# Side-chain swaps in a nanobody modelled against a Frankiaceae DUF3303 protein

The target was a DUF3303 domain-containing protein from Frankiaceae, possibly one domain of a longer chain. Its site comprised a helical surface, bearing both aromatic and charged side chains, and the adjoining loops. Binding was never measured, and all structures and outcomes described here were computed.

Target sequence: MATYILCHRHEPAECRFAFAAWRGFDSPLRHGRALASCGRNGQAADARHTIFWTVEAADASAALGYLPAYLTSRTEVVHVAEVPIP

Starting nanobody sequence: QVQLVESGGGLAKPGGSLRLSCVATGTVSSSSIMGWYRQAPGKDRELVAEIDGDRDPLYADSVKGRFTISRDDAKNAVYLQMSDLKSEDTAVYYCNIDVSQTLQEFLSGYNYWGQGTRVTVSS

Predicted complex (target, then binder):
């Protein structure tokens, strides 16, 4: 098991679809909380919304399995670990 | 209470077309969000298309350019025109109507499902 950050991005026009995609999907992430930037960046150059989850999984493919299909194709998976800051 | 009746499923050949219909009974406003979802055997249900009034619809990547969602508010109906069908489109298709009036209700799942209509695409 390792720790992954799921970094999801979508265009503002897709925002409701990104949340509606959870309907009927079985996941431990449902009904929980995530950190999201939705509605904060209306600028054309940086208009994309972001949502982040931290998950424990065996590998990157298993980490993406926490998300419904629409979200997986729009999500970067980052393998992370705690590091000391000097 | 809202009750949904889906129809239009059936057997199609690859490259073929089907038109799914979903008619709602009960009180449904023009501000309701209507969508189609599908569930293939052994898979989770996935969002296919969604429409919010007469605004531009949204689609799953796998169906863009092949499927068209539309609605008829006078009939409390939502439709899915399916063209250029592929074997991977084989699934039970479900209609969903979200009657939420606030973001909190939307995120809490204030919505209704139909019983599903089966679509099979086989050579």

Residues were numbered sequentially along each chain, not by an antibody scheme. In the starting model, the binder's E50 and D52 formed salt bridges with target R16, while its Y37, N96, D98, F106, N111 and W113 surrounded target R23. Binder L47 and L58 lay against target F17, and binder D61 reached target S73 and R74. Each variant was built on, and compared with, the best design so far, termed the baseline.

## 1. L58W+Y59L

When L58W+Y59L was introduced, the predicted complex was weaker, and the binder could not be placed reliably. In CDR2, L58 had rested on target F17, and Y59 had grazed target F17 and Y70. Tryptophan may have been too bulky there, but without a dependable structure the cause remained open.

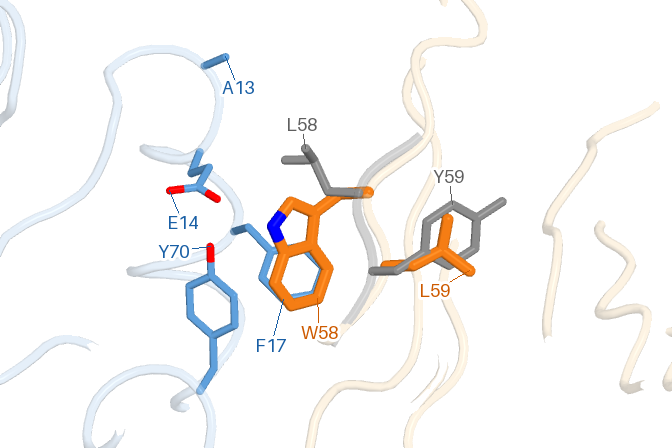
L58W+Y59L overlaid on the earlier design's pose near target A13, E14, F17 and Y70, with old side chains gray, new ones orange and target residues blue. Here and below, any dashes link polar atoms that lie close in one sampled model; some don't hold up in repeat predictions, and the text doesn't count them.

## 2. I33W+E50N

Once I33W+E50N was introduced, the predicted interaction strengthened greatly. In CDR1, W33 kept the isoleucine's contact with target R16 and extended to target A20. In CDR2, N50 gave up the salt bridge to R16 but stayed against target F17. Target R23 gained a hydrogen bond to the binder's F106 backbone and lost one to its Y37.

A larger nonpolar surface could have helped, as could a neutral amide beside F17, where a sheltered carboxylate would be costly to strip of water. Both swaps entered the baseline.

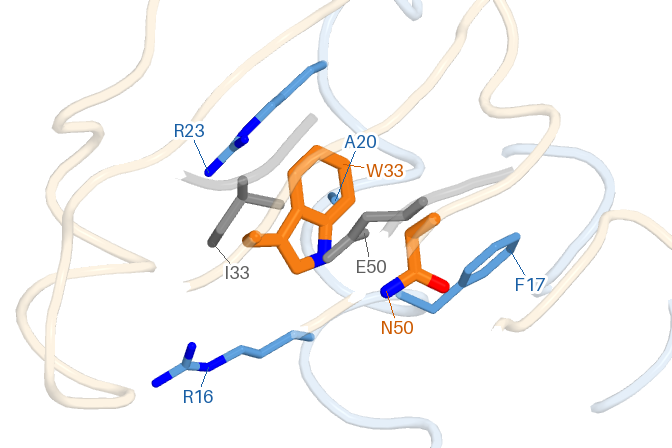
I33W+E50N with target R16, F17, A20 and R23.

## 3. W33I+R55G

For the binder in complex with the target, W33I+R55G was predicted to be roughly affinity-neutral, and the baseline stood. Restoring isoleucine removed the contact with target A20, while neither residue at CDR2 position 55 held the target steadily. Binder D52, D56 and L58 made new contacts with target R16. The tryptophan thus appeared dispensable, although this rearrangement may have compensated for its loss.

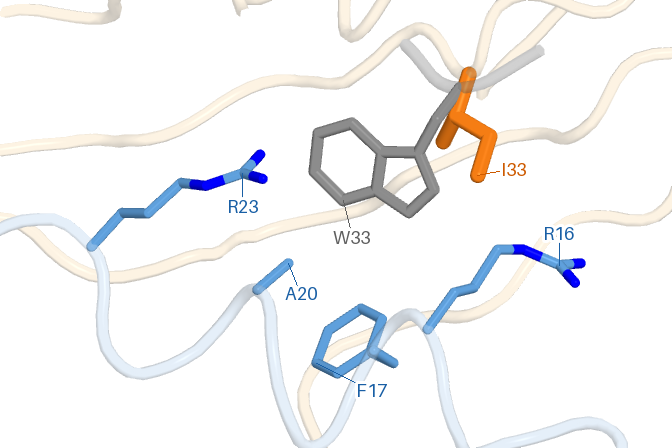
W33I with target R16, F17, A20 and R23.

## 4. N50R+F106W

For the N50R+F106W variant, the predicted strength of binding shrank sharply, and no trustworthy arrangement emerged. N50 had adjoined target F17, and F106 in CDR3 had fitted among target R16, A20 and R23. Arginine could have been repelled by R16, or tryptophan could have overfilled the space. Neither was kept.

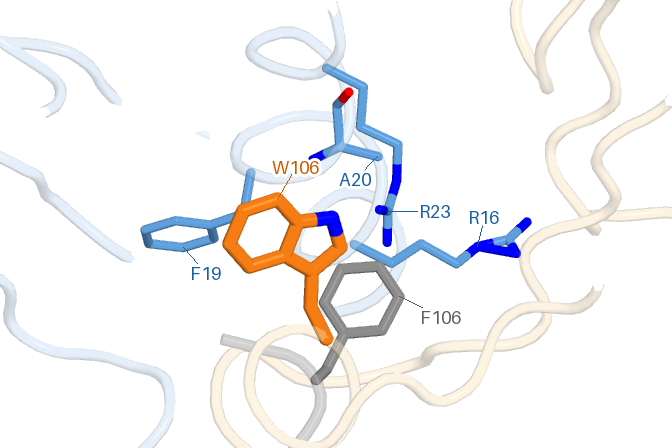
F106W with target R16, F19, A20 and R23.

## 5. Q104E+N111Q

In simulations of the complex, the Q104E+N111Q variant was predicted to bind far less favorably than the baseline. CDR3 position 104 made no lasting contact in either form. The longer Q111 remained against target R23 and added a hydrogen bond to it, while binder W33 lost target A20. These contacts did not readily explain so large a decline.

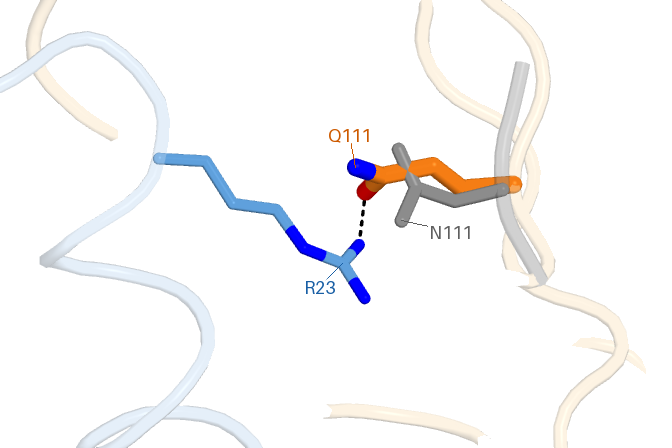
N111Q beside target R23.

## 6. L58D+N96D

When L58D+N96D was introduced, the modelled complex was much weaker. D58 still met target F17 but lost the leucine's contact with target E14. In CDR3, D96 turned a hydrogen bond with target R23 into a salt bridge. Any benefit may have been outweighed by placing one carboxylate near the acidic E14 and another near the binder's own D98.

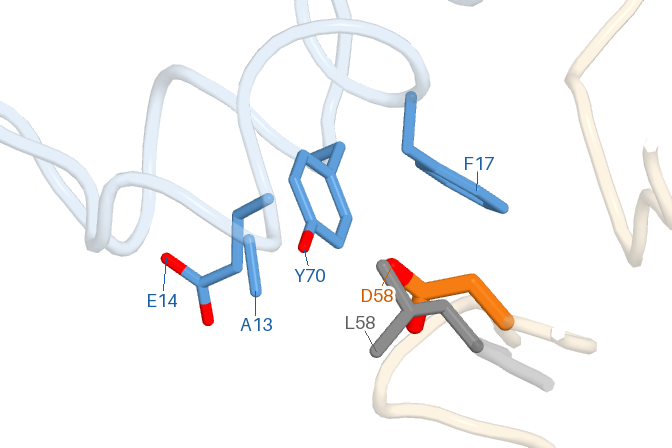
L58D with target A13, E14, F17 and Y70.

## 7. N96W+T102E

Once N96W+T102E was introduced, the predicted interaction weakened greatly. W96 leaned against target R23 without the asparagine's hydrogen bond, and binder F106 and N111 both lost contact with that arginine. CDR3 position 102 only brushed target R16 before and after. The indole plausibly crowded the side chains around R23.

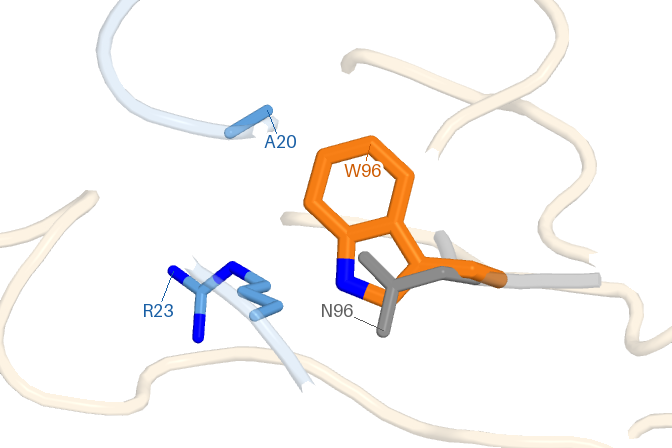
N96W with target A20 and R23.

## 8. S32H+D52L

For the binder in complex with the target, S32H+D52L was predicted to reduce affinity severely. Position 32 in CDR1 had no stable contact as serine or histidine. L52 lost the aspartate's salt bridge to target R16 and found no replacement. Removing that arginine's remaining acidic partner was the likelier cause, though it was not tested alone.

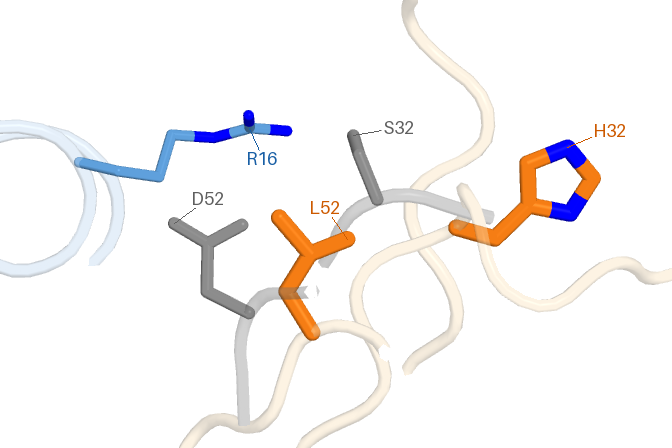
S32H+D52L near target R16.

## 9. Y59L+D98N

For the Y59L+D98N variant, the computed strength of binding shrank markedly. L59 still skimmed target F17 but no longer reached target Y70. N98, similar to aspartate in shape but uncharged, lost the salt bridge to target R23, and the hydrogen bond from binder N96 disappeared too. This suggested a need for charge at 98, although Y59L may have contributed.

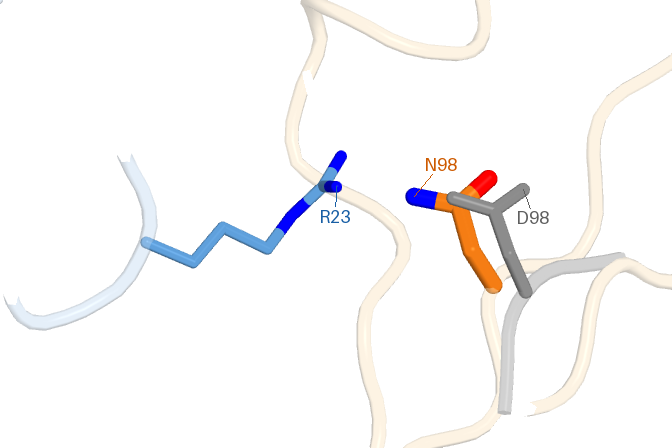
D98N beside target R23.

## 10. Y59S+L103V

In simulations, the Y59S+L103V variant was predicted to bind less favorably than the baseline. S59 kept only a faint contact with target F17. In CDR3, L103 had lightly touched target C15, R16, F19, C38 and G39, whereas the shorter V103 just reached target R40. Binder D61 also lost its hydrogen bond to target S73, perhaps because the nearby tyrosine had supported that segment.

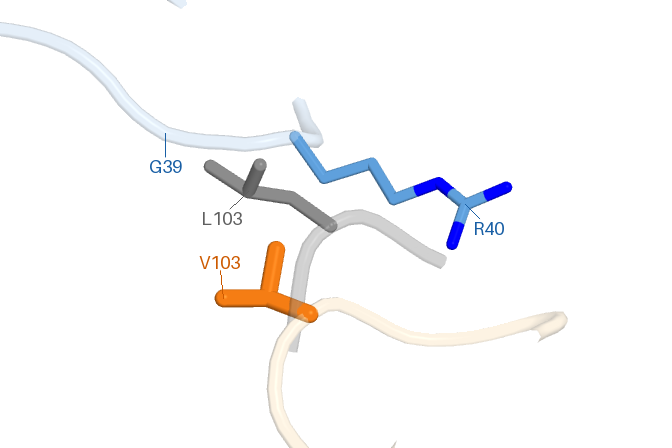
L103V near target G39 and R40, with the old binder superimposed on the new pose.

## 11. M34K+Q104E

When M34K+Q104E was introduced, the predicted complex was tighter. Neither CDR1 position 34 nor CDR3 position 104 engaged the target steadily before or after, although binder D98 now lay against target R23 in addition to its salt bridge. The effect may have been indirect, and could not be assigned to either swap. Q104E had also appeared in variant 5, which cast suspicion on N111Q there. Both swaps joined I33W+E50N in the baseline.

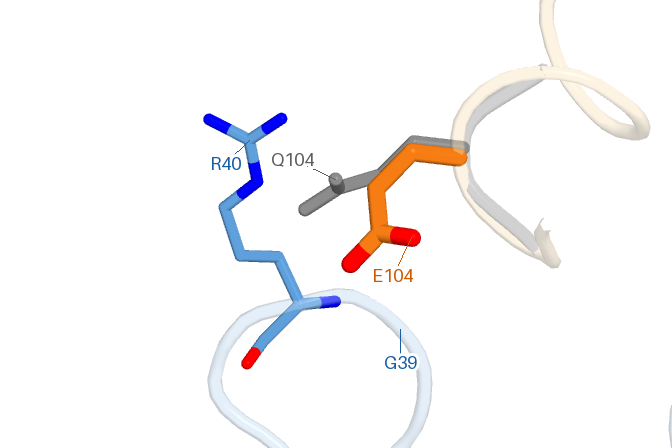
Q104E with target G39 and R40.

## 12. L58S+Y59L

Once L58S+Y59L was introduced, the modelled interaction weakened substantially. Serine lost the leucine's hold on target F17 and only grazed target E14, while L59 had no persistent contact. Stripping side-chain surface from this part of CDR2 probably left F17 poorly covered.

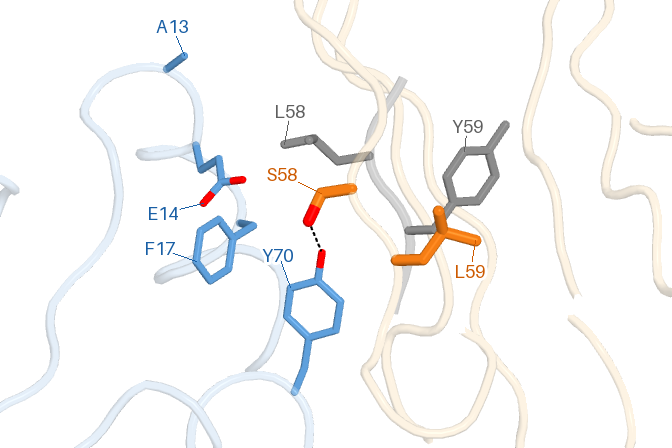
L58S+Y59L with target A13, E14, F17 and Y70.

## 13. Y59I+D98Q

For the binder in complex with the target, Y59I+D98Q was predicted to lower affinity greatly, and the binder's placement became uncertain. The swaps removed the ring near target F17 and Y70 and the charge paired with target R23. As in variant 9, positions 59 and 98 changed together, so their effects could not be separated.

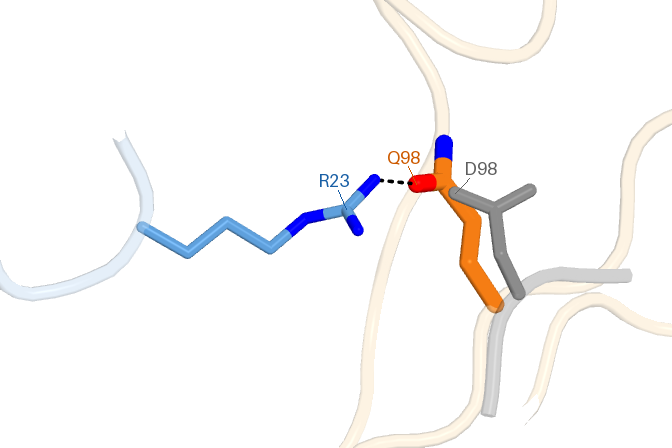
D98Q near target R23.

## 14. D52P+L107F

For the D52P+L107F variant, the predicted strength of binding fell steeply. P52 met target F17 instead of pairing with target R16, and F107 in CDR3 touched target F19 as leucine had. Binder D98 gained a salt bridge to R16, but framework L47 lost target F17 and A20. The interface appeared to have shifted, possibly because proline constrained CDR2.

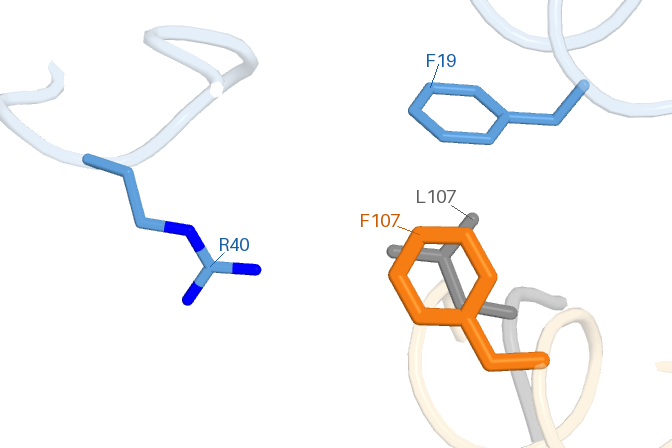
L107F with target F19 and R40.

## 15. L58H+F106E

In simulations, the L58H+F106E variant was predicted to bind much less favorably than the baseline. H58 retained target E14 and F17 and added a hydrogen bond to the backbone of target A13. E106 formed salt bridges with target R23 and R40, replacing the ring's contacts with R16, A20 and R23. Framework R45 lost its backbone hydrogen bond to target G24. The new polar bonds apparently did not repay the lost nonpolar fit.

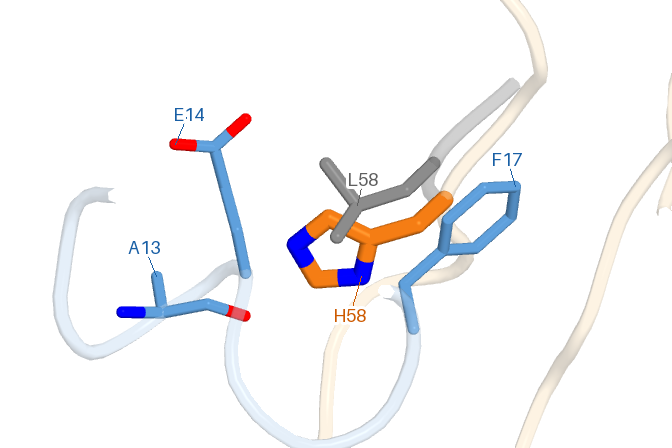
L58H with target A13, E14 and F17.

## 16. R55L+T102E

When R55L+T102E was introduced, the predicted complex was essentially no different, and the baseline was retained. L55 removed a positive charge near target R16 and settled against target A13, while E102, like threonine, scarcely met R16. The apparent tolerance of T102E here pointed to N96W as the problem in variant 7.

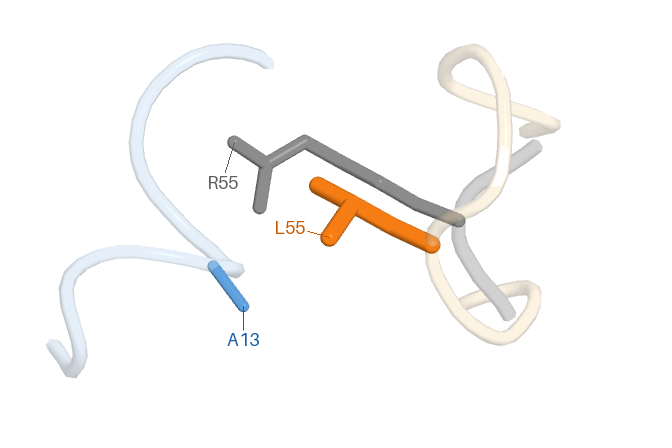
R55L beside target A13.

## 17. R55Y+L103T

Once R55Y+L103T was introduced, the predicted interaction persisted almost unaltered, and neither swap was kept. Y55 removed the like-charge pairing with target R16 without making a steady contact, and T103 lost the leucine's contacts with target C15 and C38. Either both positions mattered little or their effects cancelled.

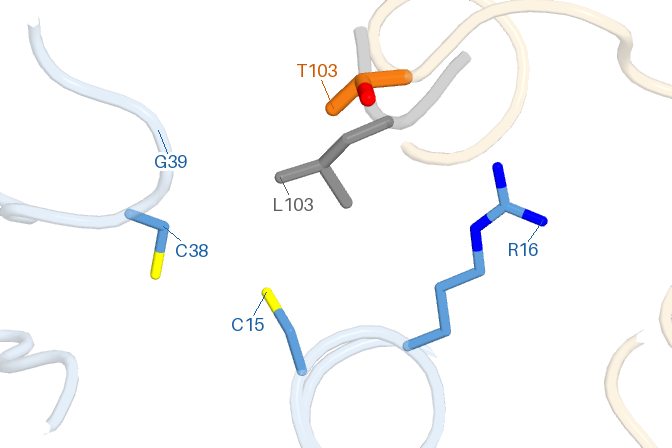
L103T with target C15, R16, C38 and G39.

## The final design and what the predictions favored

The best design was variant 11, carrying I33W+M34K+E50N+Q104E. It was predicted to bind far better than the starting nanobody, with a confidently modelled interface.

Final sequence: QVQLVESGGGLAKPGGSLRLSCVATGTVSSSSWKGWYRQAPGKDRELVANIDGDRDPLYADSVKGRFTISRDDAKNAVYLQMSDLKSEDTAVYYCNIDVSQTLEEFLSGYNYWGQGTRVTVSS

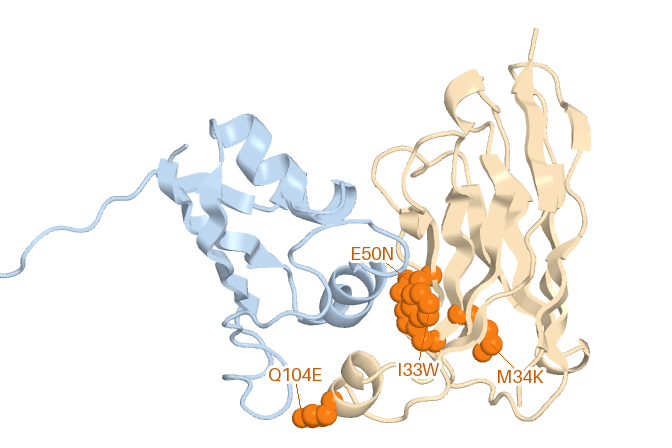
The whole final complex, with the target pale blue, the binder pale orange and side chains differing from the start shown as orange spheres.

Because swaps came in pairs, preferences at single positions remained inferences. The predictions favored one acidic partner for each of two target arginines: binder D52 for R16 and binder D98 for R23. Around R23 they favored the compact amides N96 and N111 and the phenyl ring of F106. Near target F17 they favored a small neutral residue at binder position 50, leucine at 58 and tyrosine at 59, since every variant replacing L58 or Y59 fared worse.

The binder's framework also carried the interface, through Y37, D44, R45, L47, D61 and W113, none of which was varied. Position 33 accepted tryptophan or isoleucine, and positions 55 and 102 appeared permissive, while the evidence at 103 was mixed.

The predictions argued against removing the acids at 52 and 98, enlarging the side chains around target R23, and trading the nonpolar surface at 58 or 106 for polar groups. Against this target, a new hydrogen bond or salt bridge was no guarantee of better predicted binding.